Side chains at the interface of a minibinder and a DinB-like protein

A loop tryptophan stands out in the binding site on the target, a DinB-like domain-containing protein from Bacillaceae. It shares the site with several histidines and with loops rich in proline and isoleucine.

Target sequence: MNRTDRLLAILIELQRNQVVTAHMLAEKFETLVLYYINELNKYSLEQLRRKPSEEEWSLGQMYYHLLTASNMQLHAIEQCATGSAIISGKKTEMGEDVYKMGAFPPIQIKIPNRPGYTPENPTNKENLKQGLLQLIDKMKKNQLKLSSIPSHHTVAHPGLGHLCATEWFQLVYMHFAHHLHQKERLEKTLITDSNC

Starting minibinder, 67 residues: MGISEEEAIKRVLDAMTEEELAEHGREFIKELKDEGNPLLKYVEKAFKESLESFKSMLIGAVELFYQ

The two are predicted to dock like this:
Amino acid sequence: MNRTDRLLAILIELQRNQVVTAHMLAEKFETLVLYYINELNKYSLEQLRRKPSEEEWSLGQMYYHLLTASNMQLHAIEQCATGSAIISGKKTEMGEDVYKMGAFPPIQIKIPNRPGYTPENPTNKENLKQGLLQLIDKMKKNQLKLSSIPSHHTVAHPGLGHLCATEWFQLVYMHFAHHLHQKERLEKTLITDSNC
Amino acid sequence: MGISEEEAIKRVLDAMTEEELAEHGREFIKELKDEGNPLLKYVEKAFKESLESFKSMLIGAVELFYQ
Repeated sequence: MNRTDRLLAILIELQRNQVVTAHMLAEKFETLVLYYINELNKYSLEQLRRKPSEEEWSLGQMYYHLLTASNMQLHAIEQCATGSAIISGKKTEMGEDVYKMGAFPPIQIKIPNRPGYTPENPTNKENLKQGLLQLIDKMKKNQLKLSSIPSHHTVAHPGLGHLCATEWFQLVYMHFAHHLHQKERLEKTLITDSNC
Repeated sequence: MGISEEEAIKRVLDAMTEEELAEHGREFIKELKDEGNPLLKYVEKAFKESLESFKSMLIGAVELFYQ
């Protein structure tokens, strides 16, 4: 059983025999992010910045992407609590399928043939680590707010459609879980690189 | 602080003409089809509905599933 499979088994066990709550989801997320932090400690800055090809991100770019996406997703929870929320907005078909499964399908995608945004390739490993630690704290604080936000208050996600606060909160977790496969693939490129 | 990936992609797509966006849509759909990518059904549906729906789905799909 590889490390990803062991991590997923641990996350499943944390949920075993319990009704899923925001508290339980925050615990699963903390476990997952602590795993990402522990793995980050294993990479040199040179390894973290190494791109396997022009078409792929480095591990550092993947970490930065997860941080920036998560902070935006947490901001959407705040928007659900304000008067700017859309009342009873609908998910897309993709959104319905993702939340029915509770996970993203194992999908890869290429950027279309136009210049697009590429995440910053970080120059400071401690900034990533501190950002991840702060994210754990933000998730715990947001978990405490969720019960006070009406479930019919929604904010639009461009691909998933209108999501309520708890669905945005769950999205942060699902997104980190999805990138475990990318992380594992990128690590293998470091092993096969003579400069590792 | 900079702009998000979602916002950066949105700005690029918003700068495209309808004809350019439609051509990119057809190219993207072809790539998904050739790969057997499970996103195909969602992207095709959005593209058939409108170019605006396609832009939104593309932004979300790229932001979520980029590898």

All structures and binding outcomes here were computed, not measured. Each candidate was made from the running best and compared with it, and every replacement was in the binder.

1. The first candidate changed S to T at position 56 and M to I at position 57, in helix 4. S56 had hydrogen-bonded to the backbone of target P158, and M57 had touched target M94. This form was predicted to grip less tightly, so the start was kept. No reliable pose emerged, but both new side chains are beta-branched, which may have strained the helix.

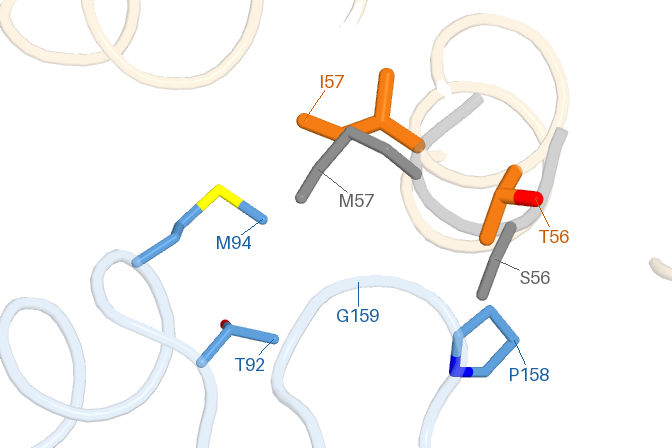
S to T at position 56 and M to I at position 57 near target M94 and P158, with old side chains gray, new ones orange and target residues blue. Only one of the repeated predictions is pictured each time, with dashes for its possible hydrogen bonds; only those that persist from model to model count as bonds in the text.

2. E to R at position 6 replaced a helix 1 glutamate resting on target P158. The variant was predicted to associate more readily and became the running best. R6 kept P158 and also reached target M72, probably because arginine's longer chain offered more packing surface.

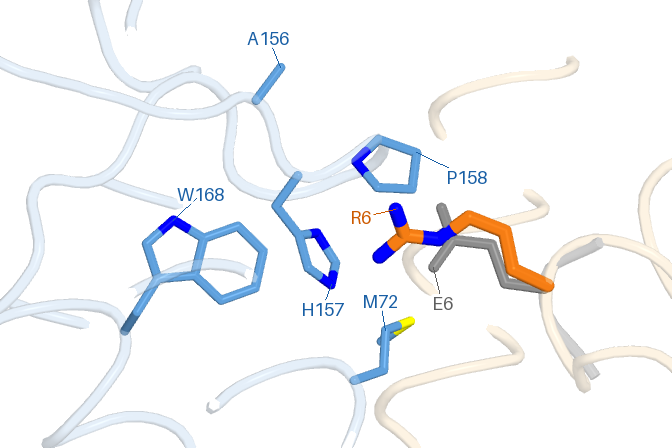
E to R at position 6, with target M72, P158 and W168.

3. I to E at position 9 came with N to Q at position 37. I9, in helix 1, had grazed target I111 and Y117, and loop residue N37 had grazed target I107 and Q108. Computed binding paralleled the running best, and neither was kept. E9 formed a salt bridge with target R114, and Q37 bonded to the backbone of target Q108. Losses elsewhere, including binder F28 against target I109, may have offset these gains.

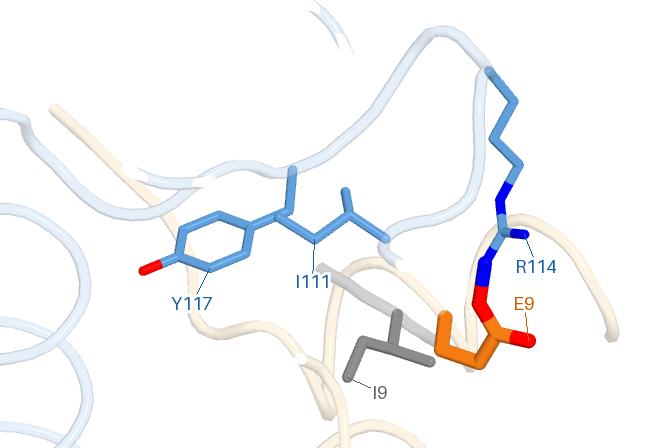
I to E at position 9, with target I111, R114 and Y117.

4. E to M at position 20, a helix 2 site without steady target contact, accompanied N to H at the lightly engaged position 37. The pair likely lost on predicted binding and was dropped. M20 remained unengaged, while H37 lay against target I107 and I109 and bonded to the Q108 backbone. These contacts did not explain the loss.

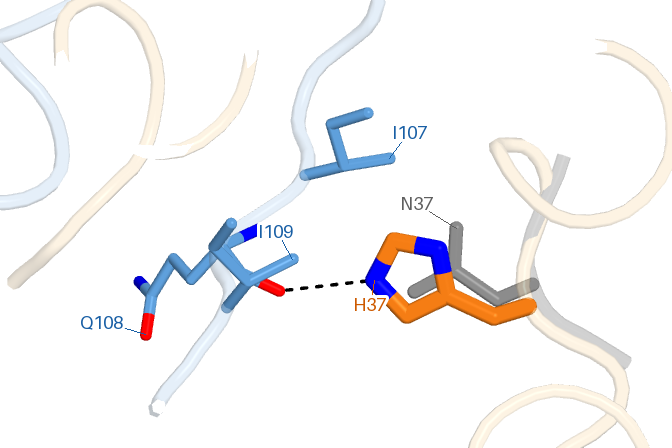
N to H at position 37, with target I107, Q108 and I109.

5. Helix 1 received E to W at position 5 and V to K at position 12. E5 had hydrogen-bonded to target H65 and touched Y117, while V12 had brushed target R114 and P115. The pair had a neutral influence on modelled binding and was set aside. W5 spread across target W57, H65 and Y117 to P119, and K12 met Y117, so broader contact alone seemed insufficient.

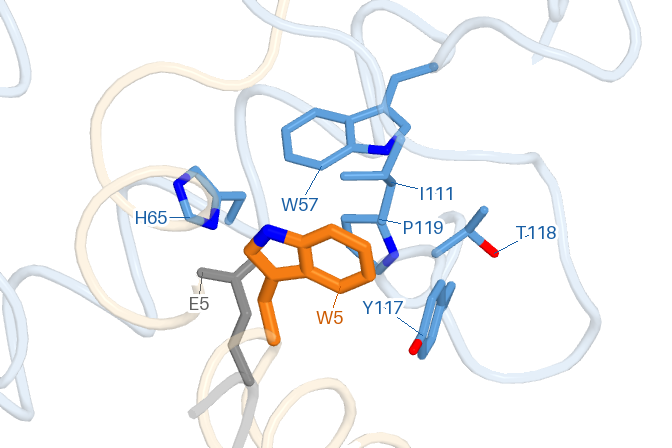
E to W at position 5, with target W57, H65 and Y117.

6. Y to M at position 42 came with Q to Y at position 67. Y42, in helix 3, had lain against target E93, M94 and D97, hydrogen-bonding to D97, while terminal Q67 had contacted target Q108 and K110. Afterward the binder was predicted to hold on far more loosely, and both were discarded. With no dependable pose, neither replacement could be singled out.

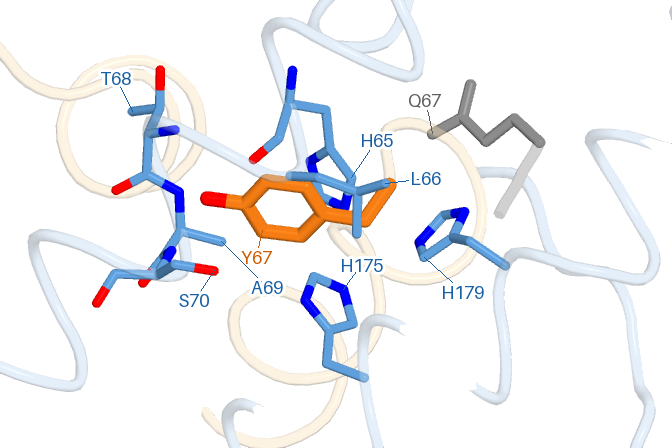
Q to Y at position 67, laid onto the earlier design's pose near target H65, H175 and H179.

7. E to Y at position 31 altered a helix 2 residue with no lasting target contact. This form was predicted to grip more tightly and was carried forward. Y31 packed against target K110 and hydrogen-bonded to its backbone, while binder N37 and F65 gained bonds to the same loop's backbone. A ring suits lysine's hydrocarbon stem, and the tyrosine plausibly steadied that loop.

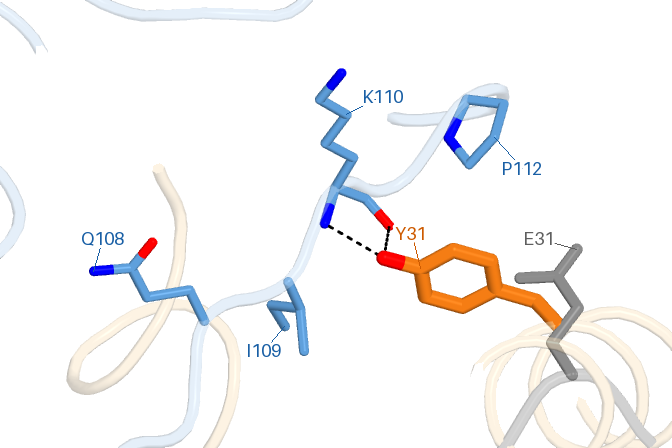
E to Y at position 31, with target I109, K110 and P112.

8. E to L at position 5 removed the glutamate that met target H65 and Y117. The variant was expected to associate about as readily as the running best and was not retained. L5 touched target W57, H65, Y117 and T118, perhaps trading the hydrogen bond for nonpolar packing of similar worth.

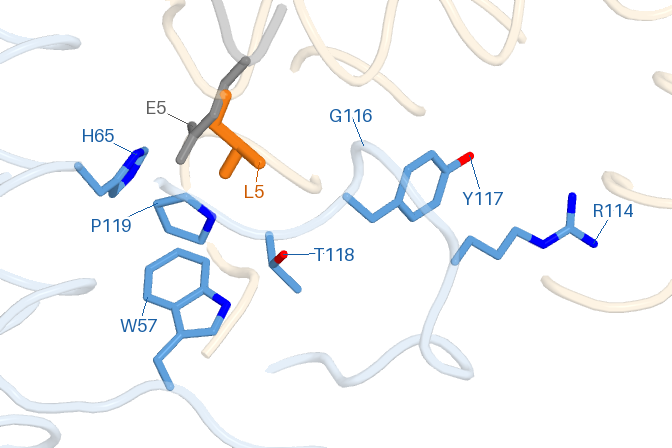
E to L at position 5, with target W57, H65, Y117 and T118.

9. Y to T at position 42 shortened the side chain lying across target E93, M94 and D97. Predicted binding fell far short of the running best, so tyrosine stayed. No trustworthy pose was obtained, but threonine was probably too short to supply either the ring's packing or its bond to D97.

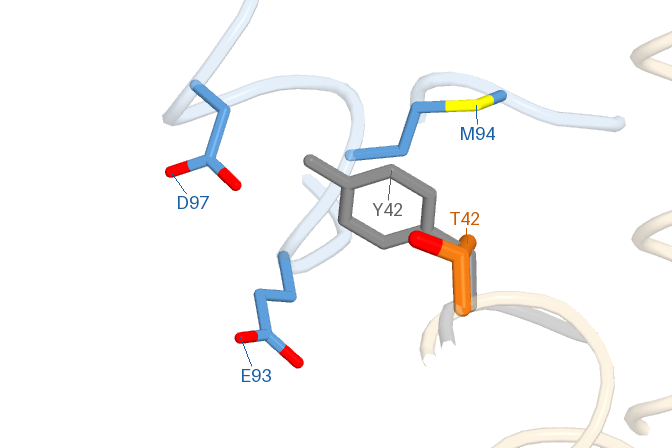
Y to T at position 42, laid onto the earlier design's pose near target E93, M94 and D97.

10. E to L at position 5, beside target H65 and Y117, was paired with L to Y at position 58, where helix 4 had skimmed target I111. The pair likely won on predicted binding and became the running best. L5 packed against target W57, H65 and Y117, while Y58 only grazed target I111 and Y117. Since L5 alone had tied, the gain presumably required Y58, though its sparse contacts did not show why.

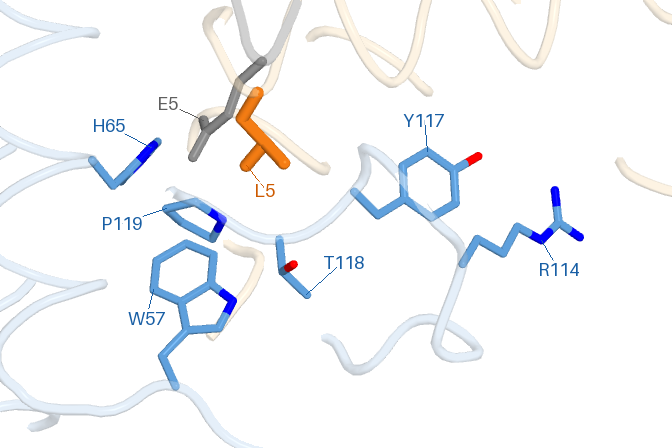
E to L at position 5, with target W57, H65 and Y117.

11. L to I at position 5 came with L to K at position 32. L5 had touched target W57, H65 and Y117, and L32, in helix 2, had scarcely reached target I109. Together they strongly disfavored modelled binding and were dropped. I5 lost H65, and binder Y31 lost its bond to target K110. A new positive charge near K110 may have disturbed that region, but neither replacement was tested alone.

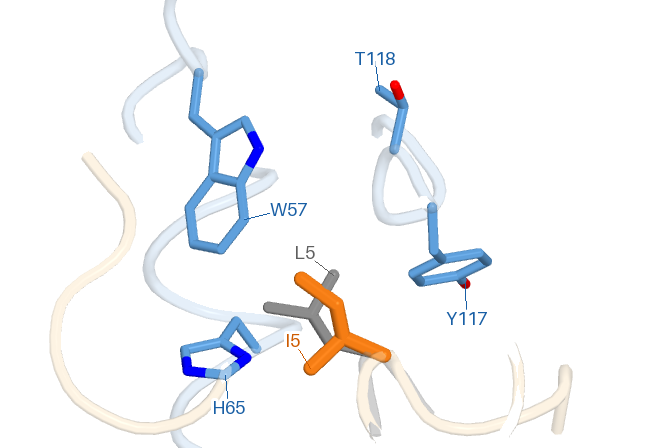
L to I at position 5, with target W57, H65 and Y117.

12. Helix 4 received I to M at position 59 and G to Y at position 60. I59 had rested on target P158, and G60 had lightly touched target H157 to G159. The binder was then predicted to hold on much more loosely, and neither was kept. M59 lost steady contact, while Y60 met target F104, H157, G159 and L160. A ring in glycine's place may have shifted the helix.

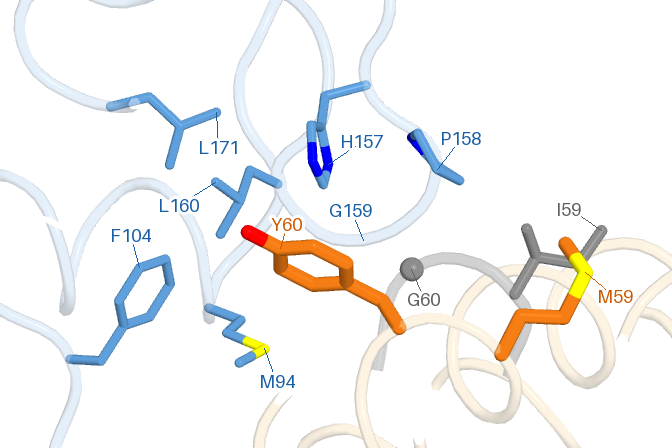
I to M at position 59 and G to Y at position 60, with target F104, H157, P158 and L160.

13. P to W at position 38 replaced a loop contact with target I107, and K to H at position 45 replaced the salt-bridge partner of target E93. This form was predicted to grip about as tightly and was not adopted. W38 added target M94, M101 and P105, but H45 lost the bridge, so the effects may have cancelled.

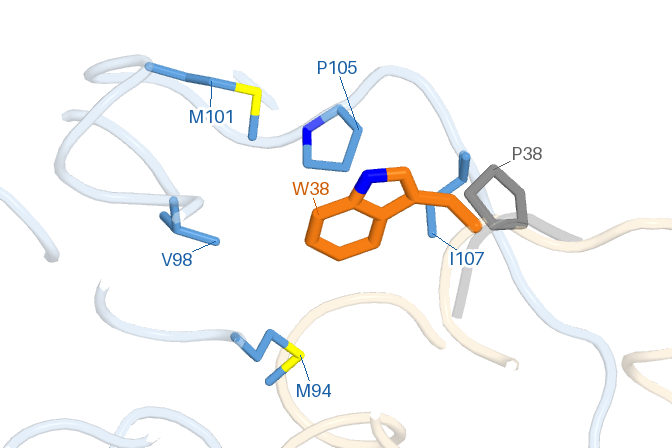
P to W at position 38, with target M94, M101, P105 and I107.

14. K to Q at position 41 neutralized a helix 3 lysine paired with target D97. The variant was predicted to associate about as readily, and lysine stayed. Q41 made no steady contact, suggesting that the salt bridge had been worth little, as is common where water competes.

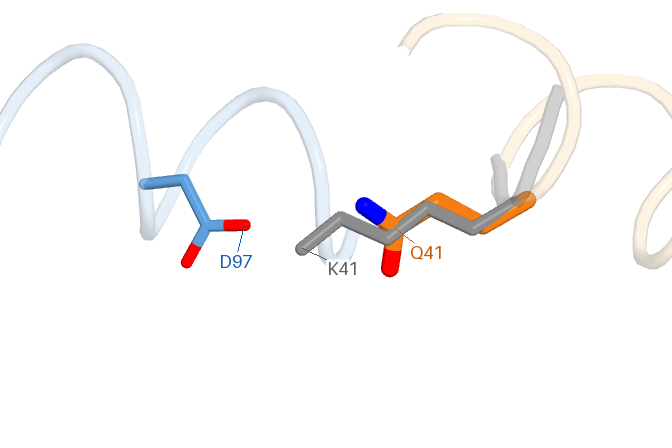
K to Q at position 41, with target D97.

15. Y to R at position 42 came with E to T at position 63. Y42 had covered target E93, M94 and D97, while E63, in helix 4, had hydrogen-bonded to target H157 and, through its backbone, H65. Computed binding greatly underperformed the running best, which stood. The pose was uncertain, and although losing Y42 fitted the earlier results, T63 may also have contributed.

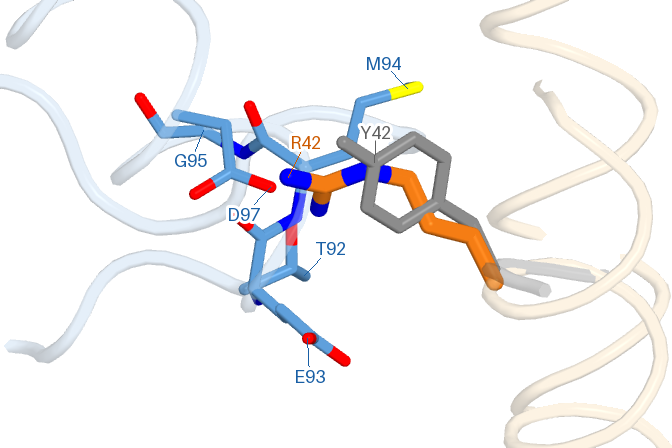
Y to R at position 42, laid onto the earlier design's pose near target E93, M94 and D97.

16. I to A at position 9 accompanied Y to P at position 66, in the binder's tail. I9 had touched target Y117, and Y66 target W57 and I109 to I111. The pair likely won on predicted binding and was carried forward. A9 kept Y117, and P66 fitted against target W57, H65, I111 and H179. Proline may have stiffened the tail usefully, though the credit could not be divided.

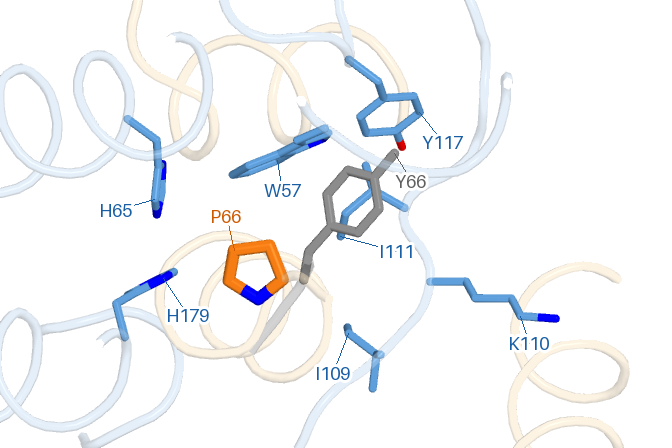
Y to P at position 66, with target W57, H65, I111 and H179.

17. S to T at position 4 and I to K at position 59 changed residues lying on target T68 and P158, respectively. The pair disfavored predicted binding and was dropped. T4 added target M72, which binder E7 lost, and K59 still touched P158. Lysine may have suited the nonpolar proline less well, but the contacts gave no clear explanation.

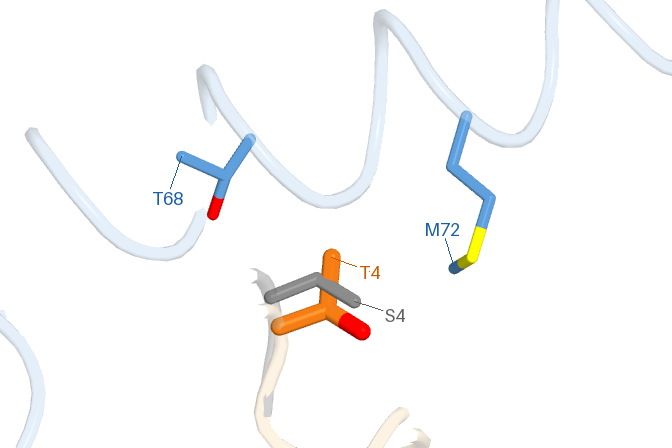
S to T at position 4, with target T68 and M72.

The best design overall was candidate 16, predicted to bind far better than the start. It carried the replacements that gave L5, R6, A9, Y31, Y58 and P66.

Final sequence: MGISLREAAKRVLDAMTEEELAEHGREFIKYLKDEGNPLLKYVEKAFKESLESFKSMYIGAVELFPQ

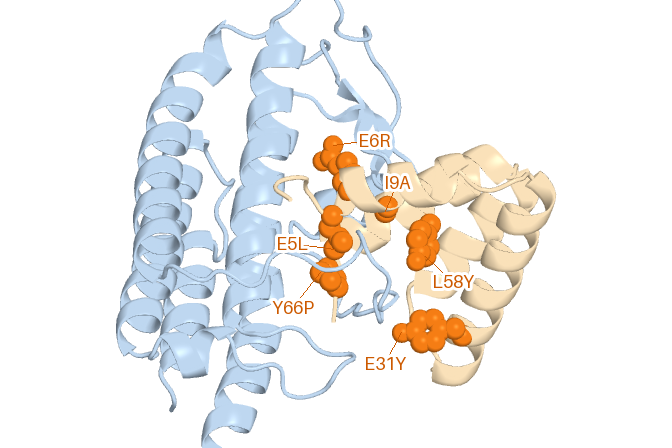
The whole final complex, with the target pale blue, the binder pale orange and side chains that differ from the start as orange spheres.

The predictions favored tyrosine at binder position 42, against target E93, M94 and D97, and every candidate lacking it fared far worse. Single replacements also supported arginine at position 6, spanning target M72 and P158, and tyrosine at position 31, against target K110. Y58, A9 and P66 were favored only within pairs. In the final model, nonpolar binder residues L64 and F65 covered target F104, L5 and P66 met target W57, and I59 lay on target P158, while binder E63 supplied hydrogen bonds.

Binder position 5 tolerated varied side chains, and the charge at position 41 appeared dispensable. On the less certain evidence of paired replacements, the predictions argued against beta-branching at positions 56 and 57, lysine at 32, bulk at 60 and giving up isoleucine at 59.